A nanobody against the effector-binding domain of a Micrococcales transcriptional regulator

The starting design is a nanobody (VHH) with no well-defined position on its target, the effector-binding domain of a transcriptional regulator from Micrococcales. All structures and outcomes described here are computed, and none comes from measurement.

Target sequence: MSTLSEMHVIDFPGFPTVVVRGPEQSTADLPGFMDSSFRAIGQAVRQGAFAPAGPAFALYRGILGDGLGETVDLEVGHPVDVPLAGPLEVDGVRVEPSSLPTGRLAVAQHTGPYDLLPEAWGAFLDALRADGHEPGDLCWEAYDTEPGPDVDPATLVTGLAVPVRSAH

Starting nanobody: QVQLVESGGGMVQPGGSLRLSCAASGFNFKNFDMSWVRRAPGKGPEWVSTINGAAGTTNYADSVKGRFTISRDNAKNTLYLQMNSLKPEDTALYYCAALDILKLSFHWGQGTQVTVSS

The predicted pose of the binder on its target:
């Protein structure tokens, strides 16, 4: 059982981030990419290289129109108040500065198991199009609730974001 | 975690003024878009005004333009609504609302009552 909030469009100011990039990342190897990336990010935080200002997120490019193929372009990381000065290597993983883009942003929040996120994305995209917006080629998920063995999956909260323009 | 406490409501004559405040805590205030929403007796919520966290851009419902002014003091974690030229139609419970632009989550206060009557 899950719930998708009402969709809203906001003027998002952009926000600096620290990420691991996965250009043309193999879809089959995505769990391994996620594990190594968040391990390196965690180590960088422990070393004092940066401090997260918000939840972990995953940003995807180019999947809203055509769905997943054999590869996906993504980046994963955290927003930060103080930008990372430049790229660094942590356990063989490149951790680097990036940003969430400024502009008009459609947003909603999903409560429920991650297994239901594809349906939530479908409903979210339908809602923004019905309201006269056209999604861009980016989207991201903010993992507001930290999952764990004692966490009821029905209570997980995930923010959804898509840059938009008017469907003129 | 997020706490929003409204104050400054009360009873006022038509044509009068009130200033509402919303004290915010438990979050990085500058990352939140802040709004005022009101609920008149027997009606659903009506958006009043929004102020953007980063740029300070303001927007108003047509029914309040020119009479109400939204502002924020990021140093004090406080949102304000200056309400001038009040009308009986402005009678409502006024809520402070916050959008966490990083978590993409909405939060609401308990509201403060504004009553405009002679």
């Amino acid at each position: 059982m899950s719930t998708l909030s009402e969709m809203h469009v906001i003027d998002f100011p952009g926000f600096p981030t620290v990420v691991v990039r996965g250009p043309e990342q193999s879809t089959a190897d995505l769990p391994g990419f996620m594990d190594s990336s968040f391990r390196a990010i965690g180590q960088a935080v422990r070393q004092g290289a940066f401090a997260p200002a918000g939840p972990a997120f995953a940003l995807y490019r180019g999947i809203l129109g055509d769905g997943l193929g054999e590869t996906v372009d993504l980046e994963v990381g955290h927003p930060v108040d103080v930008p990372l000065a430049g790229p660094l290597e942590v356990d063989g993983v490149r951790v680097e500065p990036s940003s969430l883009p400024t502009g008009r942003l459609a947003v909603a929040q999903h409560t429920g198991p991650y297994d239901l996120l594809p349906e939530a994305w479908g409903a979210f995209l339908d809602a923004l199009r019905a309201d006269g917006h056209e999604p861009g080629d980016l989207c991201w998920e903010a993992y507001d609730t930290e999952p764990g063995p004692d966490v009821d999956p029905a209570t997980l909260v995930t923010g959804l974001a898509v840059p938009v323009r008017s469907a003129h | 975690q997020v706490q929003l406490v409204e104050s400054g409501g009360g009873m006022v004559q038509p044509g009068g003024s009130l200033r509402l405040s919303c004290a915010a805590s438990g979050f990085n205030f500058k990352n939140f878009d802040m709004s005022w929403v009101r609920r008149a007796p027997g009606k659903g919520p009506e958006w009043v005004s929004t102020i953007n966290g980063a740029a300070g851009t303001t927007n108003y419902a047509d029914s309040v333009k020119g009479r109400f002014t939204i502002s924020r003091d990021n140093a004090k974690n406080t949102l304000y609504l200056q309400m001038n030229s009040l009308k009986p139609e402005d009678t409502a419970l006024y809520y402070c609302a916050a959008l966490d632009i990083l978590k993409l989550s909405f939060h609401w206060g308990q509201g403060t009552q504004v009553t405009v009557s002679s």

Residues are numbered sequentially along each chain, not by an antibody convention, and CDR1, CDR2 and CDR3 are the nanobody's recognition loops. Each variant makes one mutation in the baseline, meaning the best design so far, and is compared with it. The starting design is the first baseline.

1. The first mutation is K to H at position 30, in CDR1, where the lysine has no assignable partner. If the binder takes on this mutation, its engagement with the target will likely be about the same. The variant's placement is also uncertain, so contacts cannot explain why the loss of a full positive charge is tolerated. The baseline keeps K30.

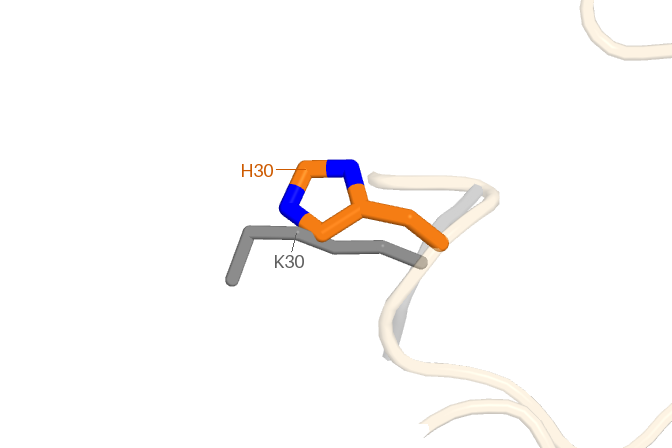
K to H at position 30, with the old binder laid onto the new pose; close-ups show the old side chain gray, the new one orange and target residues blue, though none is near enough to draw here. In every panel, a dashed line is a polar contact in that particular model; some don't hold up in repeat predictions, and the text doesn't count them.

2. In CDR3, L to N at position 104 replaces a leucine whose contacts are undefined. Given this mutation, the binder will likely bind the target worse, and L104 stays. No reliable pose emerges. Asparagine is similar in size but polar, so the loss of hydrophobic character is a possible cause.

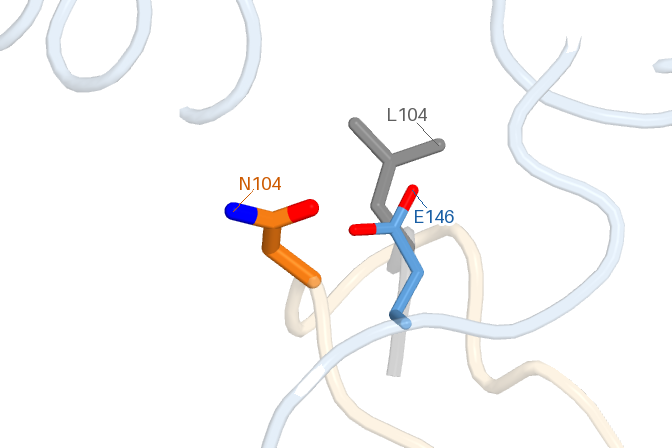
L to N at position 104, with the old binder laid onto the new pose and target E146 drawn.

3. I to T at position 101 alters another CDR3 residue with no established partners. The computed result is weaker binding, so the baseline stands. The complex remains ill defined. Threonine branches close to the backbone, as isoleucine does, but it is smaller and carries a hydroxyl that may be costly to bury.

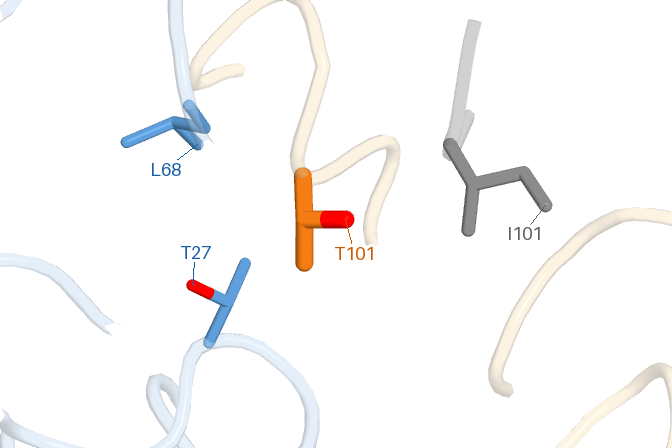
I to T at position 101, with the old binder laid onto the new pose and target T27 and L68 drawn.

4. The same isoleucine is changed again, by I to V at position 101. With valine, engagement with the target will likely be impaired, and I101 is retained. No dependable contacts can be read. Valine is nonpolar and just one carbon smaller, which suggests that polarity alone does not account for the threonine result.

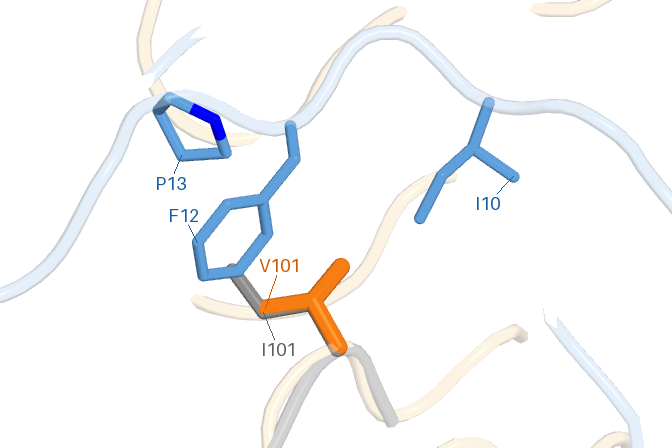
I to V at position 101, with target I10, F12 and P13.

5. D to F at position 33 puts an aromatic ring in place of a CDR1 carboxylate whose partners are unknown. So changed, the binder will likely bind the target much as before. It still finds no settled position, leaving the tolerance of so different a side chain unexplained. The baseline keeps D33.

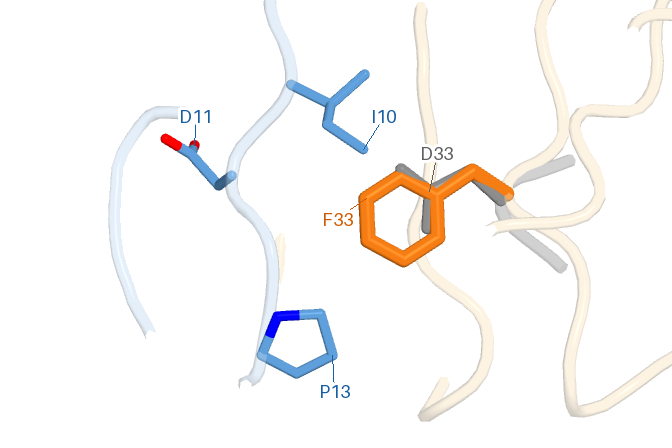
D to F at position 33, with target I10, D11 and P13.

6. S to K at position 105 replaces a small CDR3 residue, again without assignable contacts. Weaker binding is computed, and S105 stays. Either the length or the charge of lysine could be responsible, but the pose is too uncertain to tell.

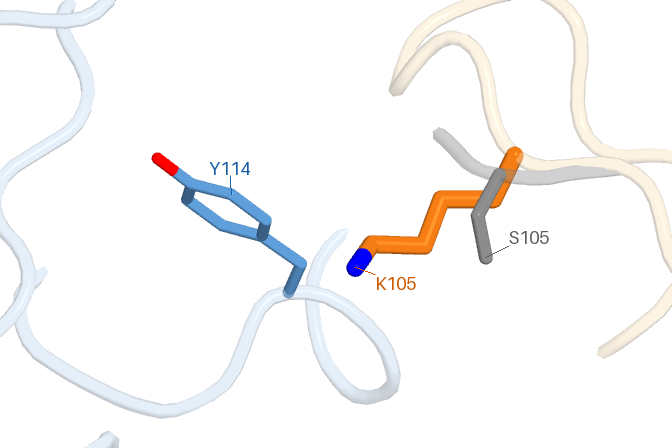
S to K at position 105, with the old binder laid onto the new pose and target Y114 drawn.

7. I to L at position 101 exchanges the isoleucine, still without known partners, for its isomer. If the binder takes on leucine, its engagement will likely be impaired, so the baseline is unchanged. The placement remains unresolved. Since threonine, valine and leucine all fall short, this position appears to favor both the volume and the particular branching of isoleucine.

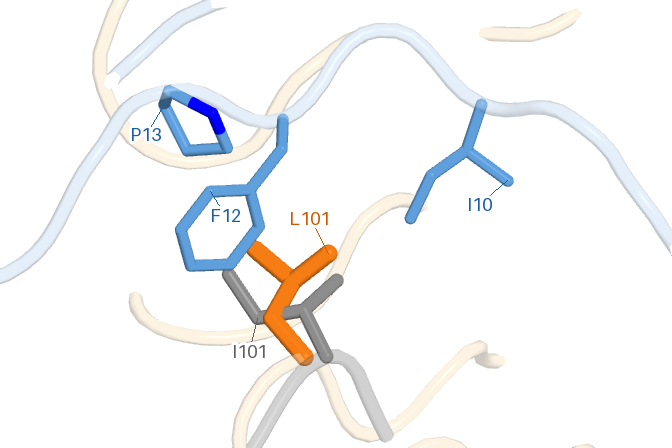
I to L at position 101, with target I10, F12 and P13.

8. F to E at position 106 substitutes an acid for a CDR3 ring with no defined contacts. Given this mutation, the binder will likely bind the target far better. It now adopts a well-defined pose, in which E106 lies against target H8 and forms a hydrogen bond with it. A carboxylate is a good acceptor for a histidine ring NH, and this directional pairing, unavailable to phenylalanine, plausibly helps to locate the loop. The variant becomes the baseline.

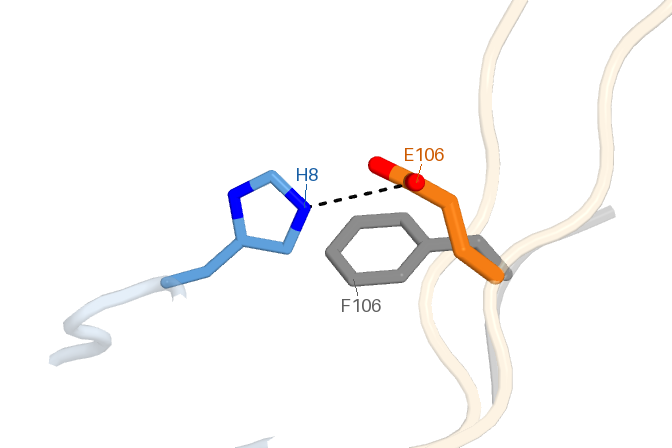
F to E at position 106, with target H8.

9. G to V at position 53 adds a side chain in CDR2, where glycine makes no lasting contact with the target. Tighter binding is computed. V53 rests against target P13, a loop residue. The proline ring offers a nonpolar surface, and valine probably covers a part of it that glycine cannot reach. V53 joins E106 in the baseline.

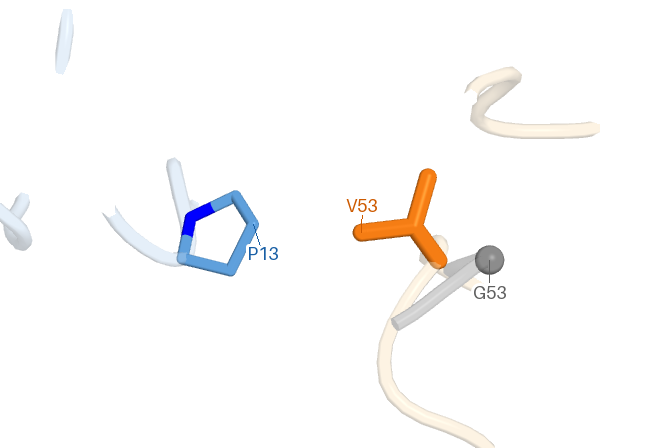
G to V at position 53, with target P13.

10. E to R at position 106 reverses the charge of the residue that touches and hydrogen bonds to target H8. With arginine, engagement will likely be severely impaired. The binder no longer has a reliable pose. Arginine is a hydrogen bond donor, and its result, taken with that of phenylalanine, suggests that target H8 favors an acceptor, perhaps specifically an acidic one. E106 is retained.

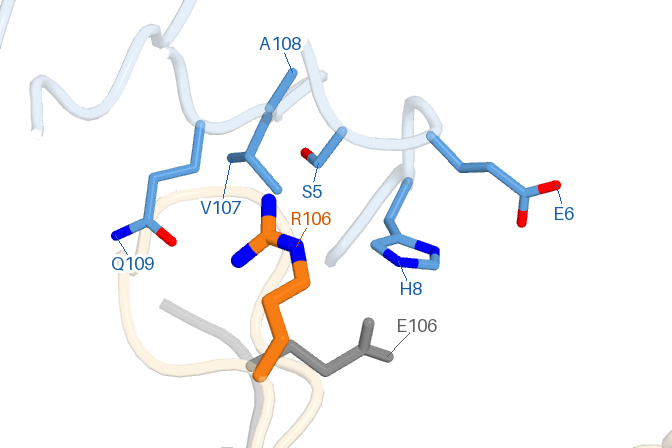
E to R at position 106, with the variant laid onto the earlier design's pose and target S5, E6, H8, V107, A108 and Q109 drawn.

11. L to F at position 99 enlarges a CDR3 residue that lies against target I10. The binder will likely bind about as well with this mutation as without it. F99 reaches target H8 and V107 in addition to I10, but the hydrogen bond from binder E106 to H8 disappears. The broader packing and the lost bond may roughly cancel. The baseline keeps L99.

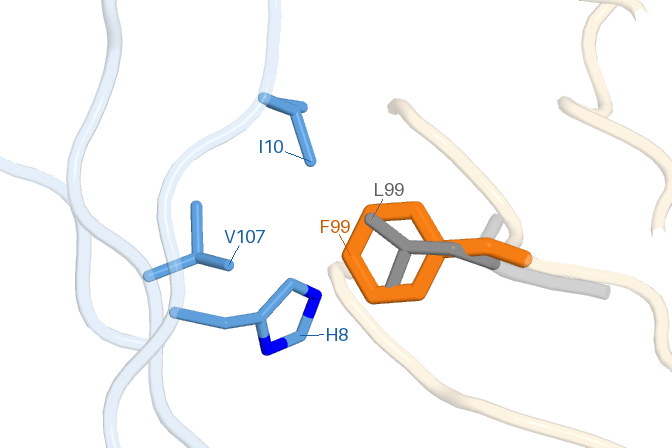
L to F at position 99, with target H8, I10 and V107.

12. D to R at position 33 replaces an aspartate that now grazes target I10 and D11. The computed outcome is weaker binding, and D33 stays. R33 and binder I101 both gain packing against target I10, while binder N52 meets target D11 and hydrogen bonds to its backbone. These apparent gains do not explain the result, a reminder that added contacts need not improve predicted binding.

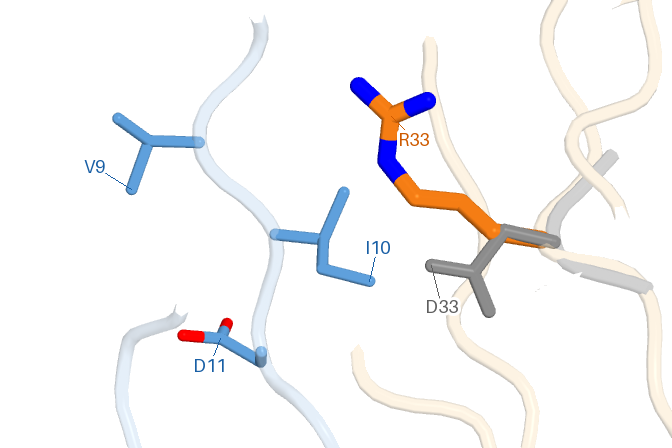
D to R at position 33, with target V9, I10 and D11.

13. L to M at position 102 changes a CDR3 leucine seated against target F15 and P79. If the binder takes on methionine, its engagement will likely be greatly impaired. The pose becomes uncertain, even though the exchange is usually considered conservative. Methionine is unbranched and more flexible, so this patch may depend on the compact shape of leucine as well as its hydrophobicity. L102 is retained.

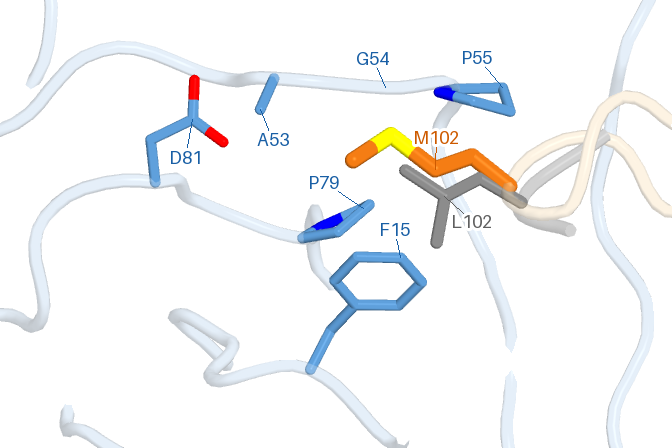
L to M at position 102, with target F15, A53, G54, P55, P79 and D81.

14. N to S at position 31 shortens a CDR1 residue that also leans on target F15. Given serine, the binder will likely bind the target far worse. S31 has no persistent contact with the target. It is probably too short to meet the ring as asparagine does, which suggests that even a polar side chain can matter for its packing. The baseline keeps N31.

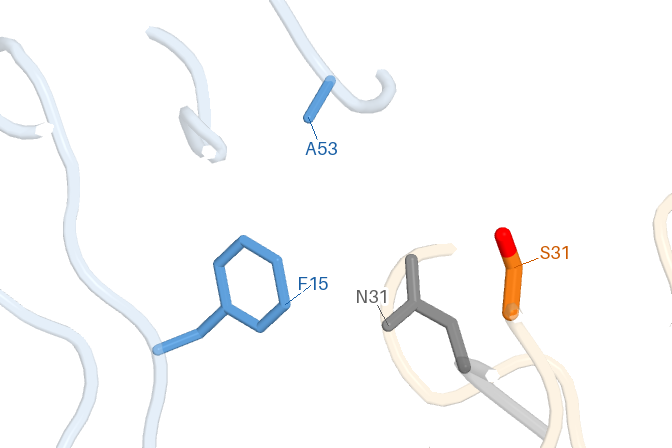
N to S at position 31, with target F15 and A53.

15. L to F at position 104 replaces a leucine that now lies on target V107, G159, L160 and A161. Tighter binding is computed. F104 keeps those partners and extends to target L105 and W140, all of them in strands. The small glycine and alanine plausibly leave room for a flat ring amid larger hydrophobic neighbors. A preference for nonpolar bulk also fits the earlier result with asparagine. F104 is carried into the baseline.

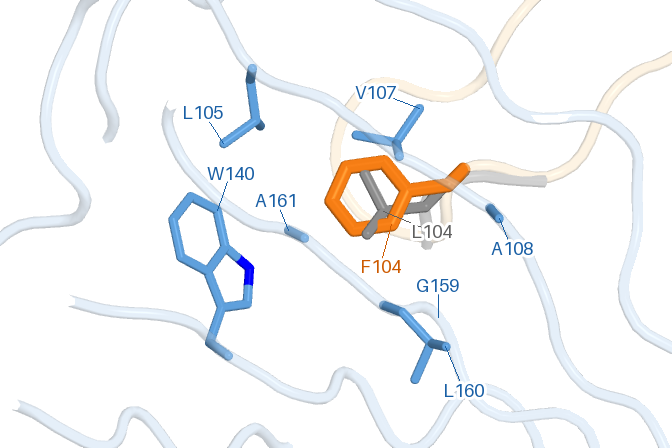
L to F at position 104, with target L105, V107, A108, W140, G159, L160 and A161.

16. L to D at position 99 changes a leucine that, in this baseline, only brushes target I10 and V107. With aspartate, engagement will likely be impaired. D99 holds no stable contact, and binder E106 loses its hydrogen bond to target H8, although binder L102 gains contact with target F12. Phenylalanine at 99 also loses that bond but adds nonpolar packing of its own, a compensation that aspartate presumably cannot offer. L99 stays.

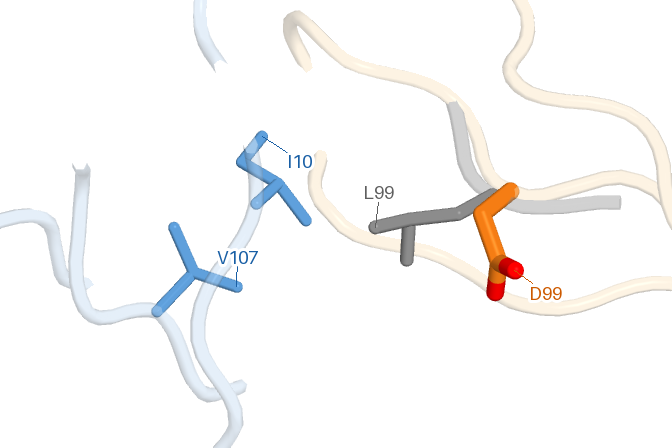
L to D at position 99, with target I10 and V107.

17. N to D at position 28 converts a CDR1 amide, in light contact with target D81, into an acid. Given this mutation, the binder will likely bind much the same. D28 sits close to the like charge of D81, yet no clear penalty follows, perhaps because water screens the repulsion at this target loop. The baseline keeps N28.

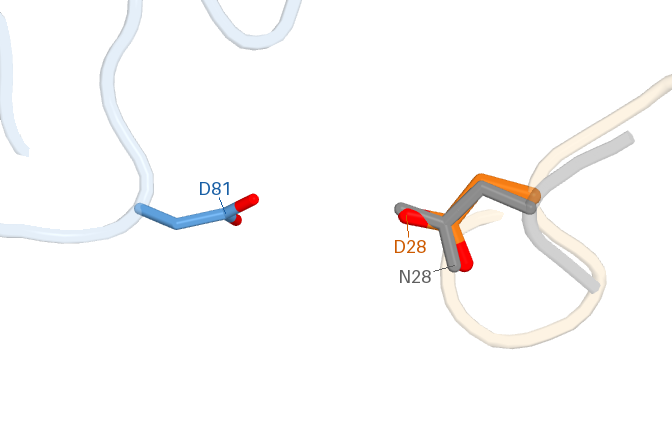
N to D at position 28, with target D81.

The best design overall is variant 15, which combines G to V at position 53, L to F at position 104 and F to E at position 106. It is predicted to bind far better than the starting design, and its modelled interface is well defined.

Final nanobody: QVQLVESGGGMVQPGGSLRLSCAASGFNFKNFDMSWVRRAPGKGPEWVSTINVAAGTTNYADSVKGRFTISRDNAKNTLYLQMNSLKPEDTALYYCAALDILKFSEHWGQGTQVTVSS

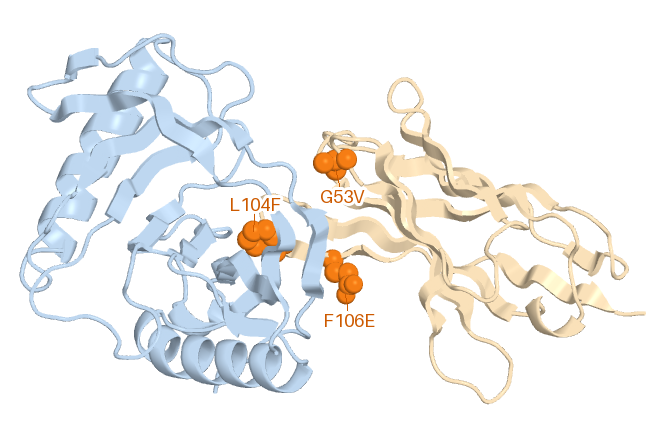
The whole final complex, with the target pale blue, the binder pale orange and the side chains that differ from the start shown as orange spheres.

Against this target, the predictions favor closely fitted hydrophobic side chains, mostly from CDR3, supported by polar contacts. Binder I101 lies against target I10, F12 and P13, binder L102 against F15 and P79, and binder F104 across the strand surface around V107, W140 and A161. Isoleucine and leucine are preferred even over close relatives at 101 and 102, whereas 104 benefits from an aromatic ring. From the other loops, a nonpolar V53 covers target P13, and N31 has the reach to meet target F15.

The best-supported polar preference is for glutamate at binder position 106, hydrogen bonded to target H8. In the final model, binder K103 also rests against target P55 and D144 and makes a backbone hydrogen bond to Q109, though no variant tests it. Binder K30 forms a salt bridge with target D81, of uncertain value because its only substitution comes before there is a defined pose.

The predictions disfavor reshaping binder residues 101 or 102, shortening 31, placing asparagine at 104 or aspartate at 99, and putting phenylalanine or arginine at 106. Long basic side chains also fare worse at 33 and 105, for reasons the contacts leave open. What they favor is added nonpolar contact that leaves the existing fit, and the hydrogen bond to target H8, intact.